The target is an ArsR family transcriptional regulator from Rhodospirillales: MTKAADWMKEHIRLAILETIDQDPGHSCNHVIIAHALERGRAISLTDEQVKEHLEWLAGRDLVMTEQVGRYRIARLTEDGERAARGLKVVEGIARPDPRD

The starting design is a 77-residue minibinder: SLEKAAEFIRAVLAQMAKTGFEHDRADLFQGLLLNIEDGKTGHEQDVRSMMDFFQKKYPGDYRRREGDFRRLLSLVQ

Predicted structure:
Amino acid sequence: MTKAADWMKEHIRLAILETIDQDPGHSCNHVIIAHALERGRAISLTDEQVKEHLEWLAGRDLVMTEQVGRYRIARLTEDGERAARGLKVVEGIARPDPRD
Amino acid sequence: SLEKAAEFIRAVLAQMAKTGFEHDRADLFQGLLLNIEDGKTGHEQDVRSMMDFFQKKYPGDYRRREGDFRRLLSLVQ
């Protein structure tokens, strides 16, 4: 079912936001994010897969990105912080707590 | 040597943690360290990109750390 693939992407996106939110500056590059996902959540993504999710999140104004050489830095926006904490519902991102 | 480069980056990160700097400054050093530890390549280009970034965005900090950047550049070559 295509729903299983969508479900996984939605949870990966939430995991990325939560990873960045845990950083005191709310900012991480894709190398740090990939490492944190593997070590902390057993999610193995390539650099390109992490960057693709960051682009998706940036397109919805949940992160702002900056490129330094081959490093993609992502910084949470206010909406990104709210989505990471389950305070904003965003289509395509899993929720930690269901409504109702 | 890359081993010496990693040691140097760890020392820089430790010093940065004590001074309360902007996170994207520490973030780039941490990313470089992880790539070195993972056995990736291209570190000279990474260091040059970081130097250019710091020169433009944090010119005062770059001037204070220029010797550190030059040493790091030498260690990754």

The site on the target combines a helical patch (V31, I32, H35) with a hydrophobic strand surface (V68, Y71, I73). Around them lie the stretch from D23 to N29 and the charged D47, E66, R70 and R75. The binder meets this site mainly with helices 2 and 3.

All structures and binding effects here are computed, not measured. Each variant mutates the working design, the best binder so far, and is compared with it.

## Positions 23 and 50

What does H23T+M50W do, when H23 hydrogen-bonds to target D23 and rests on G25, and M50 grazes target V68?

The variant ranks far worse. W50 reaches target Y71, but T23 has no stable contact. Either that loss or tryptophan's bulk could be responsible.

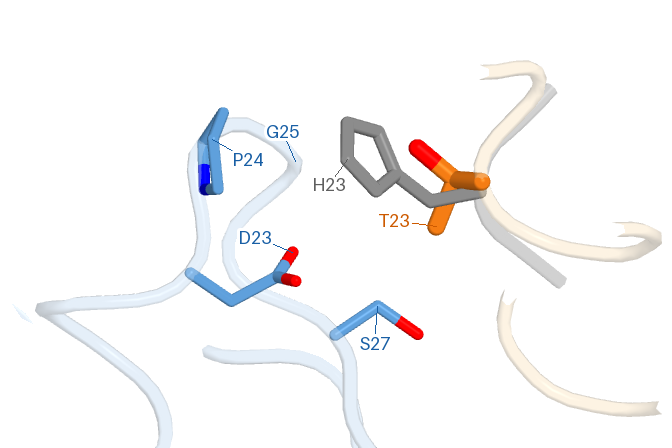
H23T beside target D23, P24 and G25, with the old side chain gray, the new one orange and target residues blue. Throughout, dashed lines are the polar contacts of just the one model drawn; the discussion ignores those that don't recur across predictions.

## Positions 24 and 28

On helix 2, D24 brushes target R75 and L28 sits against target V68, Y71 and I73. How does D24Y+L28R fare?

Predicted affinity decreases sharply, and no reliable pose emerges. A charge on that hydrophobic surface is a plausible cause, though tyrosine may contribute.

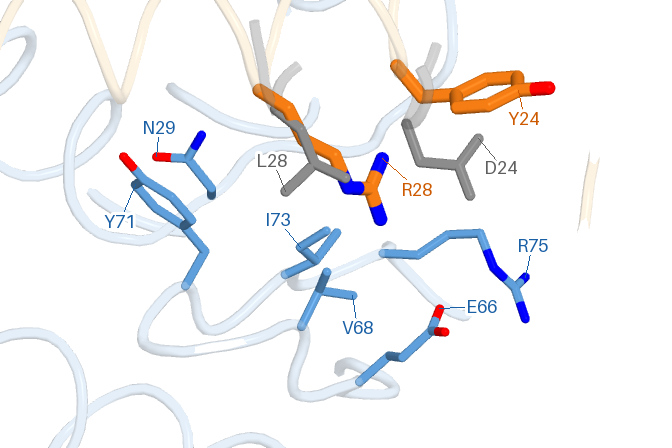
D24Y+L28R near target V68, Y71, I73 and R75.

## Positions 28 and 53

What about L28Q+F53W, which replaces the same leucine and a helix 3 ring lying on target E66 and V68?

It scores far below the working design and cannot be placed with confidence. Glutamine may be too polar here, or tryptophan too large.

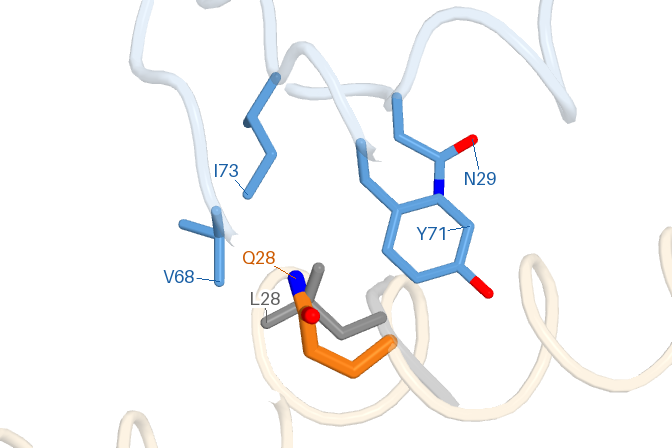
L28Q with target V68, Y71 and I73.

## Positions 23 and 27

H23 contacts target D23 and G25, while D27 hydrogen-bonds through its backbone to target N29. What follows from H23E+D27N?

The ranking is about level, so the starting design stays. E23 rests on target P24 and G25. N27 keeps the backbone bond, touches target I32 and bonds to target D23 and the S27 backbone; binder D38 also bonds to target H35. These gains may offset losing histidine's hydrogen bond.

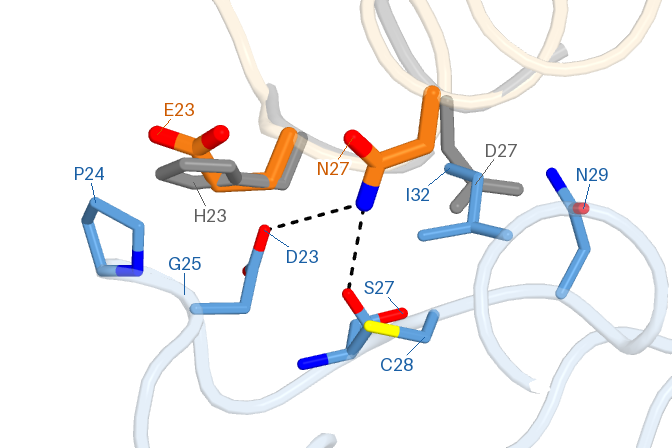
H23E+D27N among target D23, P24, G25, S27, N29 and I32.

## Alanines at 28 and 53

What happens when L28A+F53A trims both of these side chains beside target V68?

The calculation strongly disfavors it and finds no dependable pose. Alanine probably leaves too much of the hydrophobic surface uncovered.

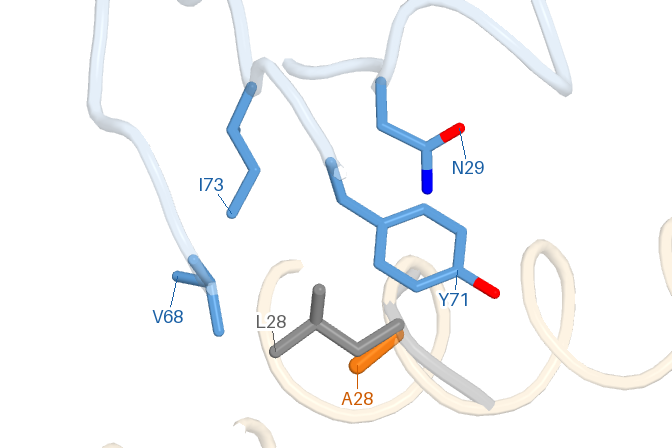
L28A overlaid on the earlier pose, with target V68, Y71 and I73.

## Positions 34 and 40

L34 lies against target V31, I32 and H35, and loop residue K40 forms a salt bridge with target D47. How does L34V+K40V compare?

It is predicted to weaken binding greatly. V34 no longer reaches target I32, and V40 only skims target R70. Reduced packing and the missing salt bridge may both matter.

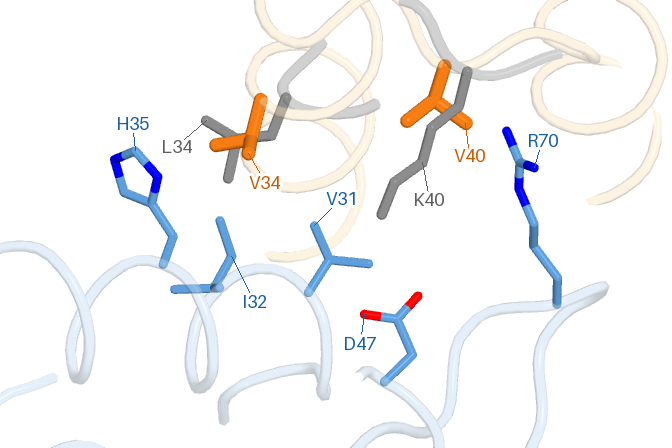
L34V+K40V with target V31, I32, H35, D47 and R70.

## Positions 8 and 43

F8 in helix 1 has no lasting target contact, and H43 in helix 3 grazes target R70. What does F8V+H43F bring?

The variant ranks better and becomes the working design. F43 lies against target R70, binder D38 gains a hydrogen bond to target H35, and V8 stays off the interface. An aromatic ring can suit arginine's flat charged group, but neither mutation is tested alone.

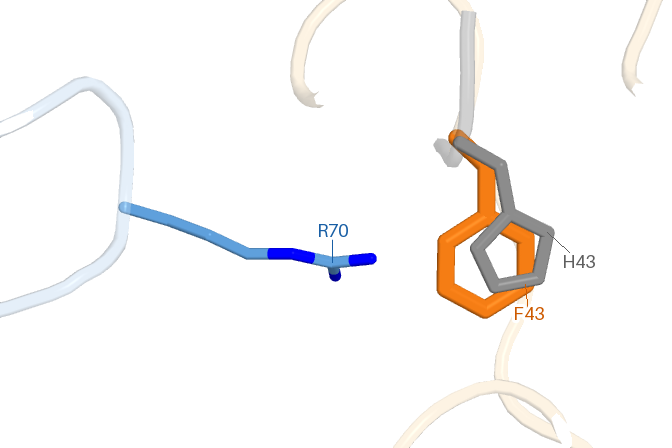
H43F beside target R70.

## Positions 27 and 50

D27 now touches target C28 and I32 as well as bonding to N29, while M50 only brushes target V68. Where does D27N+M50F land?

Predicted affinity increases, and both mutations are carried forward. N27 adds hydrogen bonds to target D23 and the S27 backbone, and F50 covers target V68 and Y71. A neutral amide probably suits the nearby acid, and the ring may fill spare space, but their contributions cannot be separated.

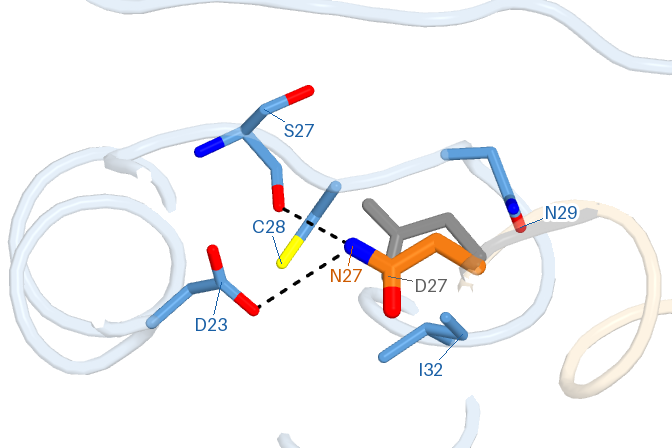
D27N with target D23, S27, C28, N29 and I32.

## Positions 31 and 46

G31 lightly touches target N29, V31, I32 and Y71. D46 forms a salt bridge with target R70 and a hydrogen bond with Y71. What does G31A+D46E do?

It scores far below the working design. A31 presses on target V31 and Y71, and E46 keeps aspartate's contacts, but binder T41 loses its backbone bond to target R70. The added bulk may disturb a close fit.

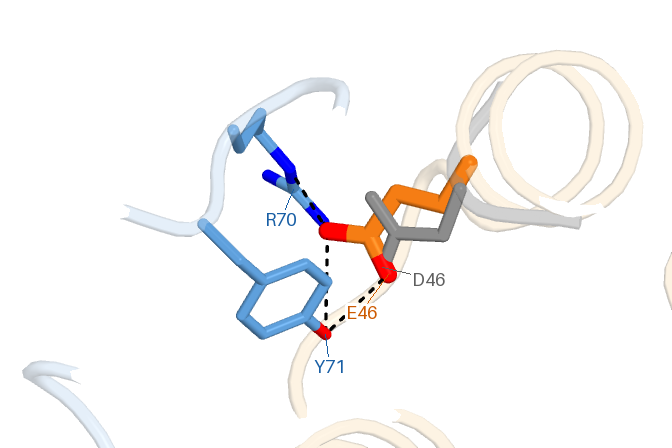
D46E beside target R70 and Y71.

## Positions 43 and 60

F43 now only grazes target R70, and G60 in helix 4 has no stable target contact. Does F43H+G60E matter?

The ranking hardly moves, and the working design stays. H43 also grazes target R70, and E60 remains off the interface. Binder K40 loses its salt bridge to target D47, suggesting that this pairing is dispensable.

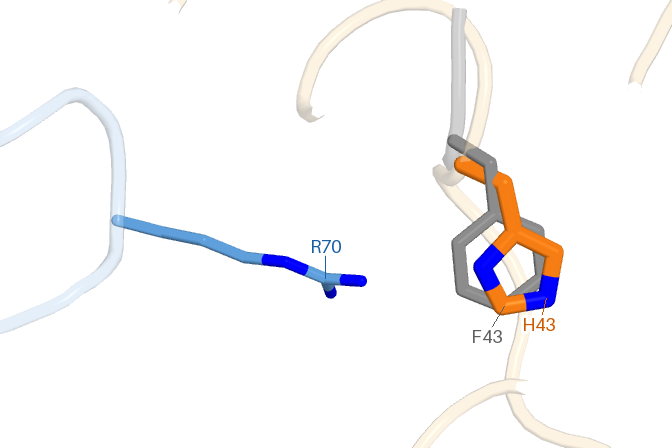
F43H beside target R70.

## Positions 24 and 46

D24 now bonds to target S27 and pairs with R75, while D46 pairs with target R70. What comes of D24L+D46Q?

Predicted affinity decreases steeply. L24 touches target I73 and Q46 still bonds to target Y71, but the salt bridges disappear. So do the bonds from binder N27 and D38 to target D23 and H35, respectively. Losing the acids opposite the arginines is a likely cause.

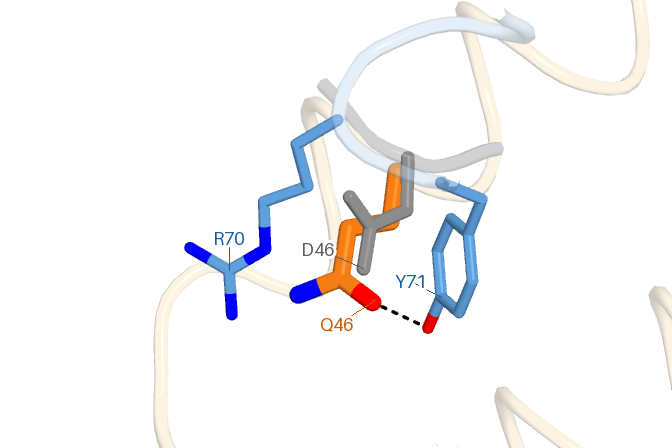
D46Q with target R70 and Y71.

## Positions 27 and 46

How does N27D+D46S fare, given that N27 bonds to target D23, S27 and N29, and D46 to target R70 and Y71?

It ranks far worse, with no trustworthy pose. D27 may repel target D23, and serine cannot form a salt bridge. Earlier working designs tolerate D27, which casts more suspicion on S46.

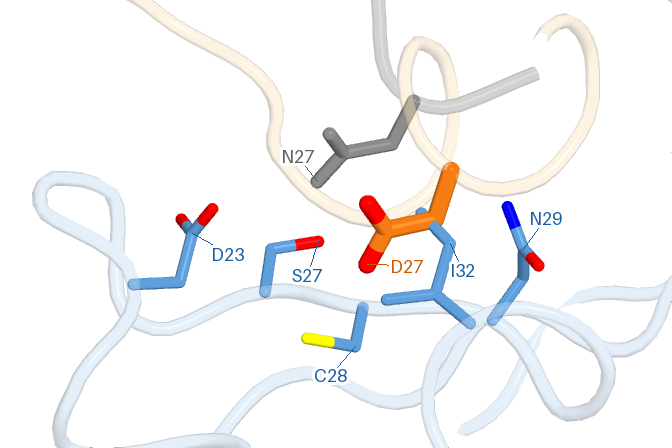
N27D overlaid on the earlier pose, with target D23, S27 and N29.

## Positions 32 and 53

L32 skims target Y71, and F53 rests on target E66 and V68. What does L32F+F53M change?

Predicted affinity is essentially unchanged, and the variant is not kept. F32 stays marginal, while M53 retains contact with target V68. A flexible hydrophobic chain seems able to replace the ring.

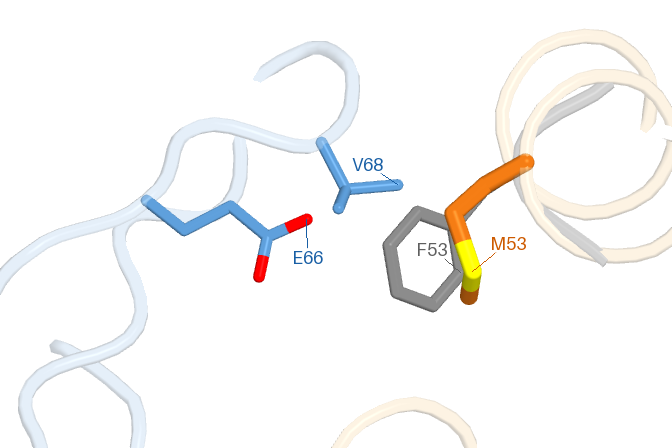
F53M with target E66 and V68.

## Positions 28 and 35

L28 spans target V68, Y71 and I73, while N35 touches target V31 and hydrogen-bonds to Y71. How does L28I+N35F rank?

It is strongly disfavored by the calculation. I28 loses target Y71, and F35 meets target V31, R70 and Y71 without the hydrogen bond. Polar links to target D23, H35 and D47 also vanish, suggesting that the new shapes shift the binder.

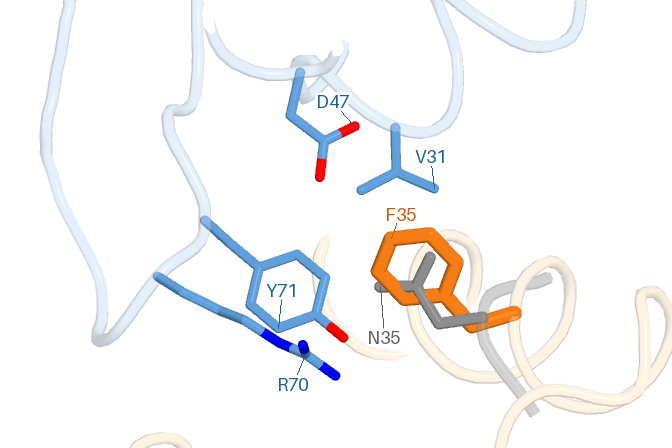
N35F among target V31, D47, R70 and Y71.

## Positions 34 and 57

L34 covers the target's helical patch, and K57 pairs with target E66 near the like-charged R75. What is the effect of L34Q+K57Y?

Binding is predicted to weaken greatly. Q34 keeps leucine's neighbors, Y57 merely brushes target E66, and contacts around binder H23 and N27 rearrange. A polar amide on a hydrophobic patch and the lost salt bridge could each be costly.

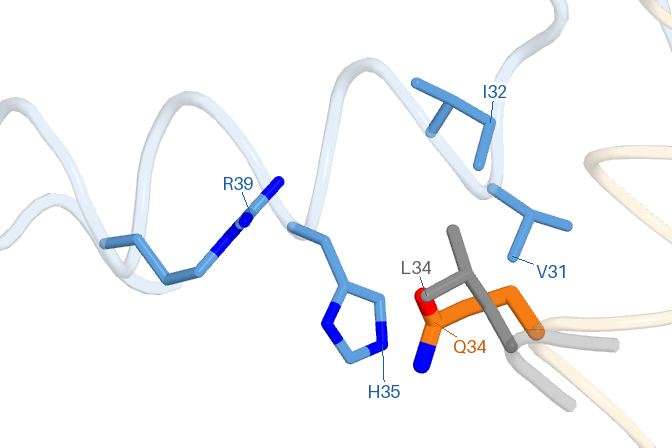
L34Q with target V31, I32 and H35.

## Positions 28 and 43

With L28 on the target's strand surface and F43 grazing target R70, how does L28V+F43Q compare?

The variant scores far below the working design. V28 holds only target V68, and Q43 has no stable contact. Binder N27 rearranges its bonds and K40 loses its salt bridge. Valine is probably too short to span the surface.

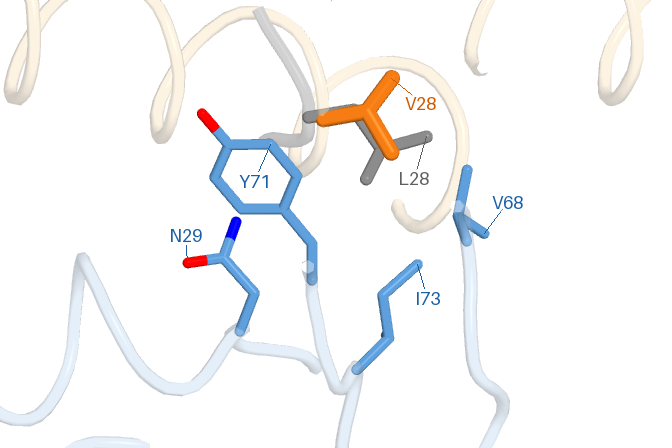
L28V with target V68, Y71 and I73.

## Positions 28 and 30

What does L28R+Q30N do, when L28 lies on target V68, Y71 and I73, and Q30 on target I32?

It ranks far worse and yields no reliable pose. Arginine again seems ill suited to this hydrophobic surface, although shortening Q30 may add to the cost.

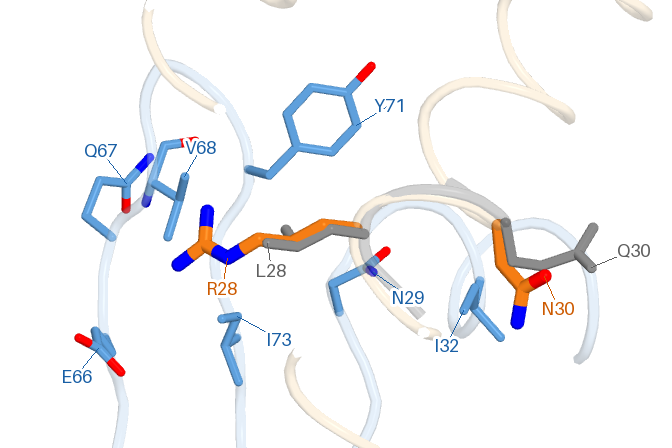
L28R+Q30N overlaid on the earlier pose, with target I32, V68, Y71 and I73.

## The resulting design

The best design carries F8V+D27N+H43F+M50F, has a confidently predicted interface and ranks far better than the start: SLEKAAEVIRAVLAQMAKTGFEHDRANLFQGLLLNIEDGKTGFEQDVRSFMDFFQKKYPGDYRRREGDFRRLLSLVQ

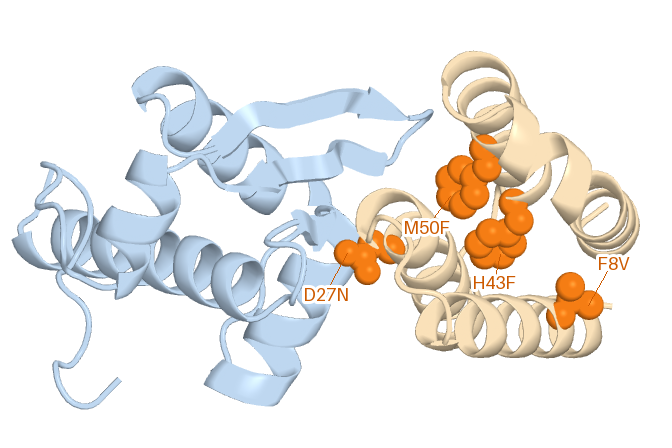
The final complex, with the target pale blue, the binder pale orange and side chains that differ from the start as orange spheres.

What does this target want from a binder?

The predictions favor a hydrophobic center: L28 on target V68, Y71 and I73, F50 and either phenylalanine or methionine at 53 alongside, and L34 on target V31, I32 and H35. Around it they favor matched polar groups: N27 by target D23 and S27, N35 by target Y71, and D24 and D46 opposite target R75 and R70, respectively. Binder position 43 appears more forgiving, since histidine can return with little change.

Every variant replacing binder L28, L34 or D46 is strongly disfavored, even with a similar side chain. Mutations always come in pairs, so individual roles remain inferences. The predictions nevertheless argue against shrinking the central leucines or making them polar, adding bulk at binder positions 31 and 46, and removing the acids that face the target's arginines.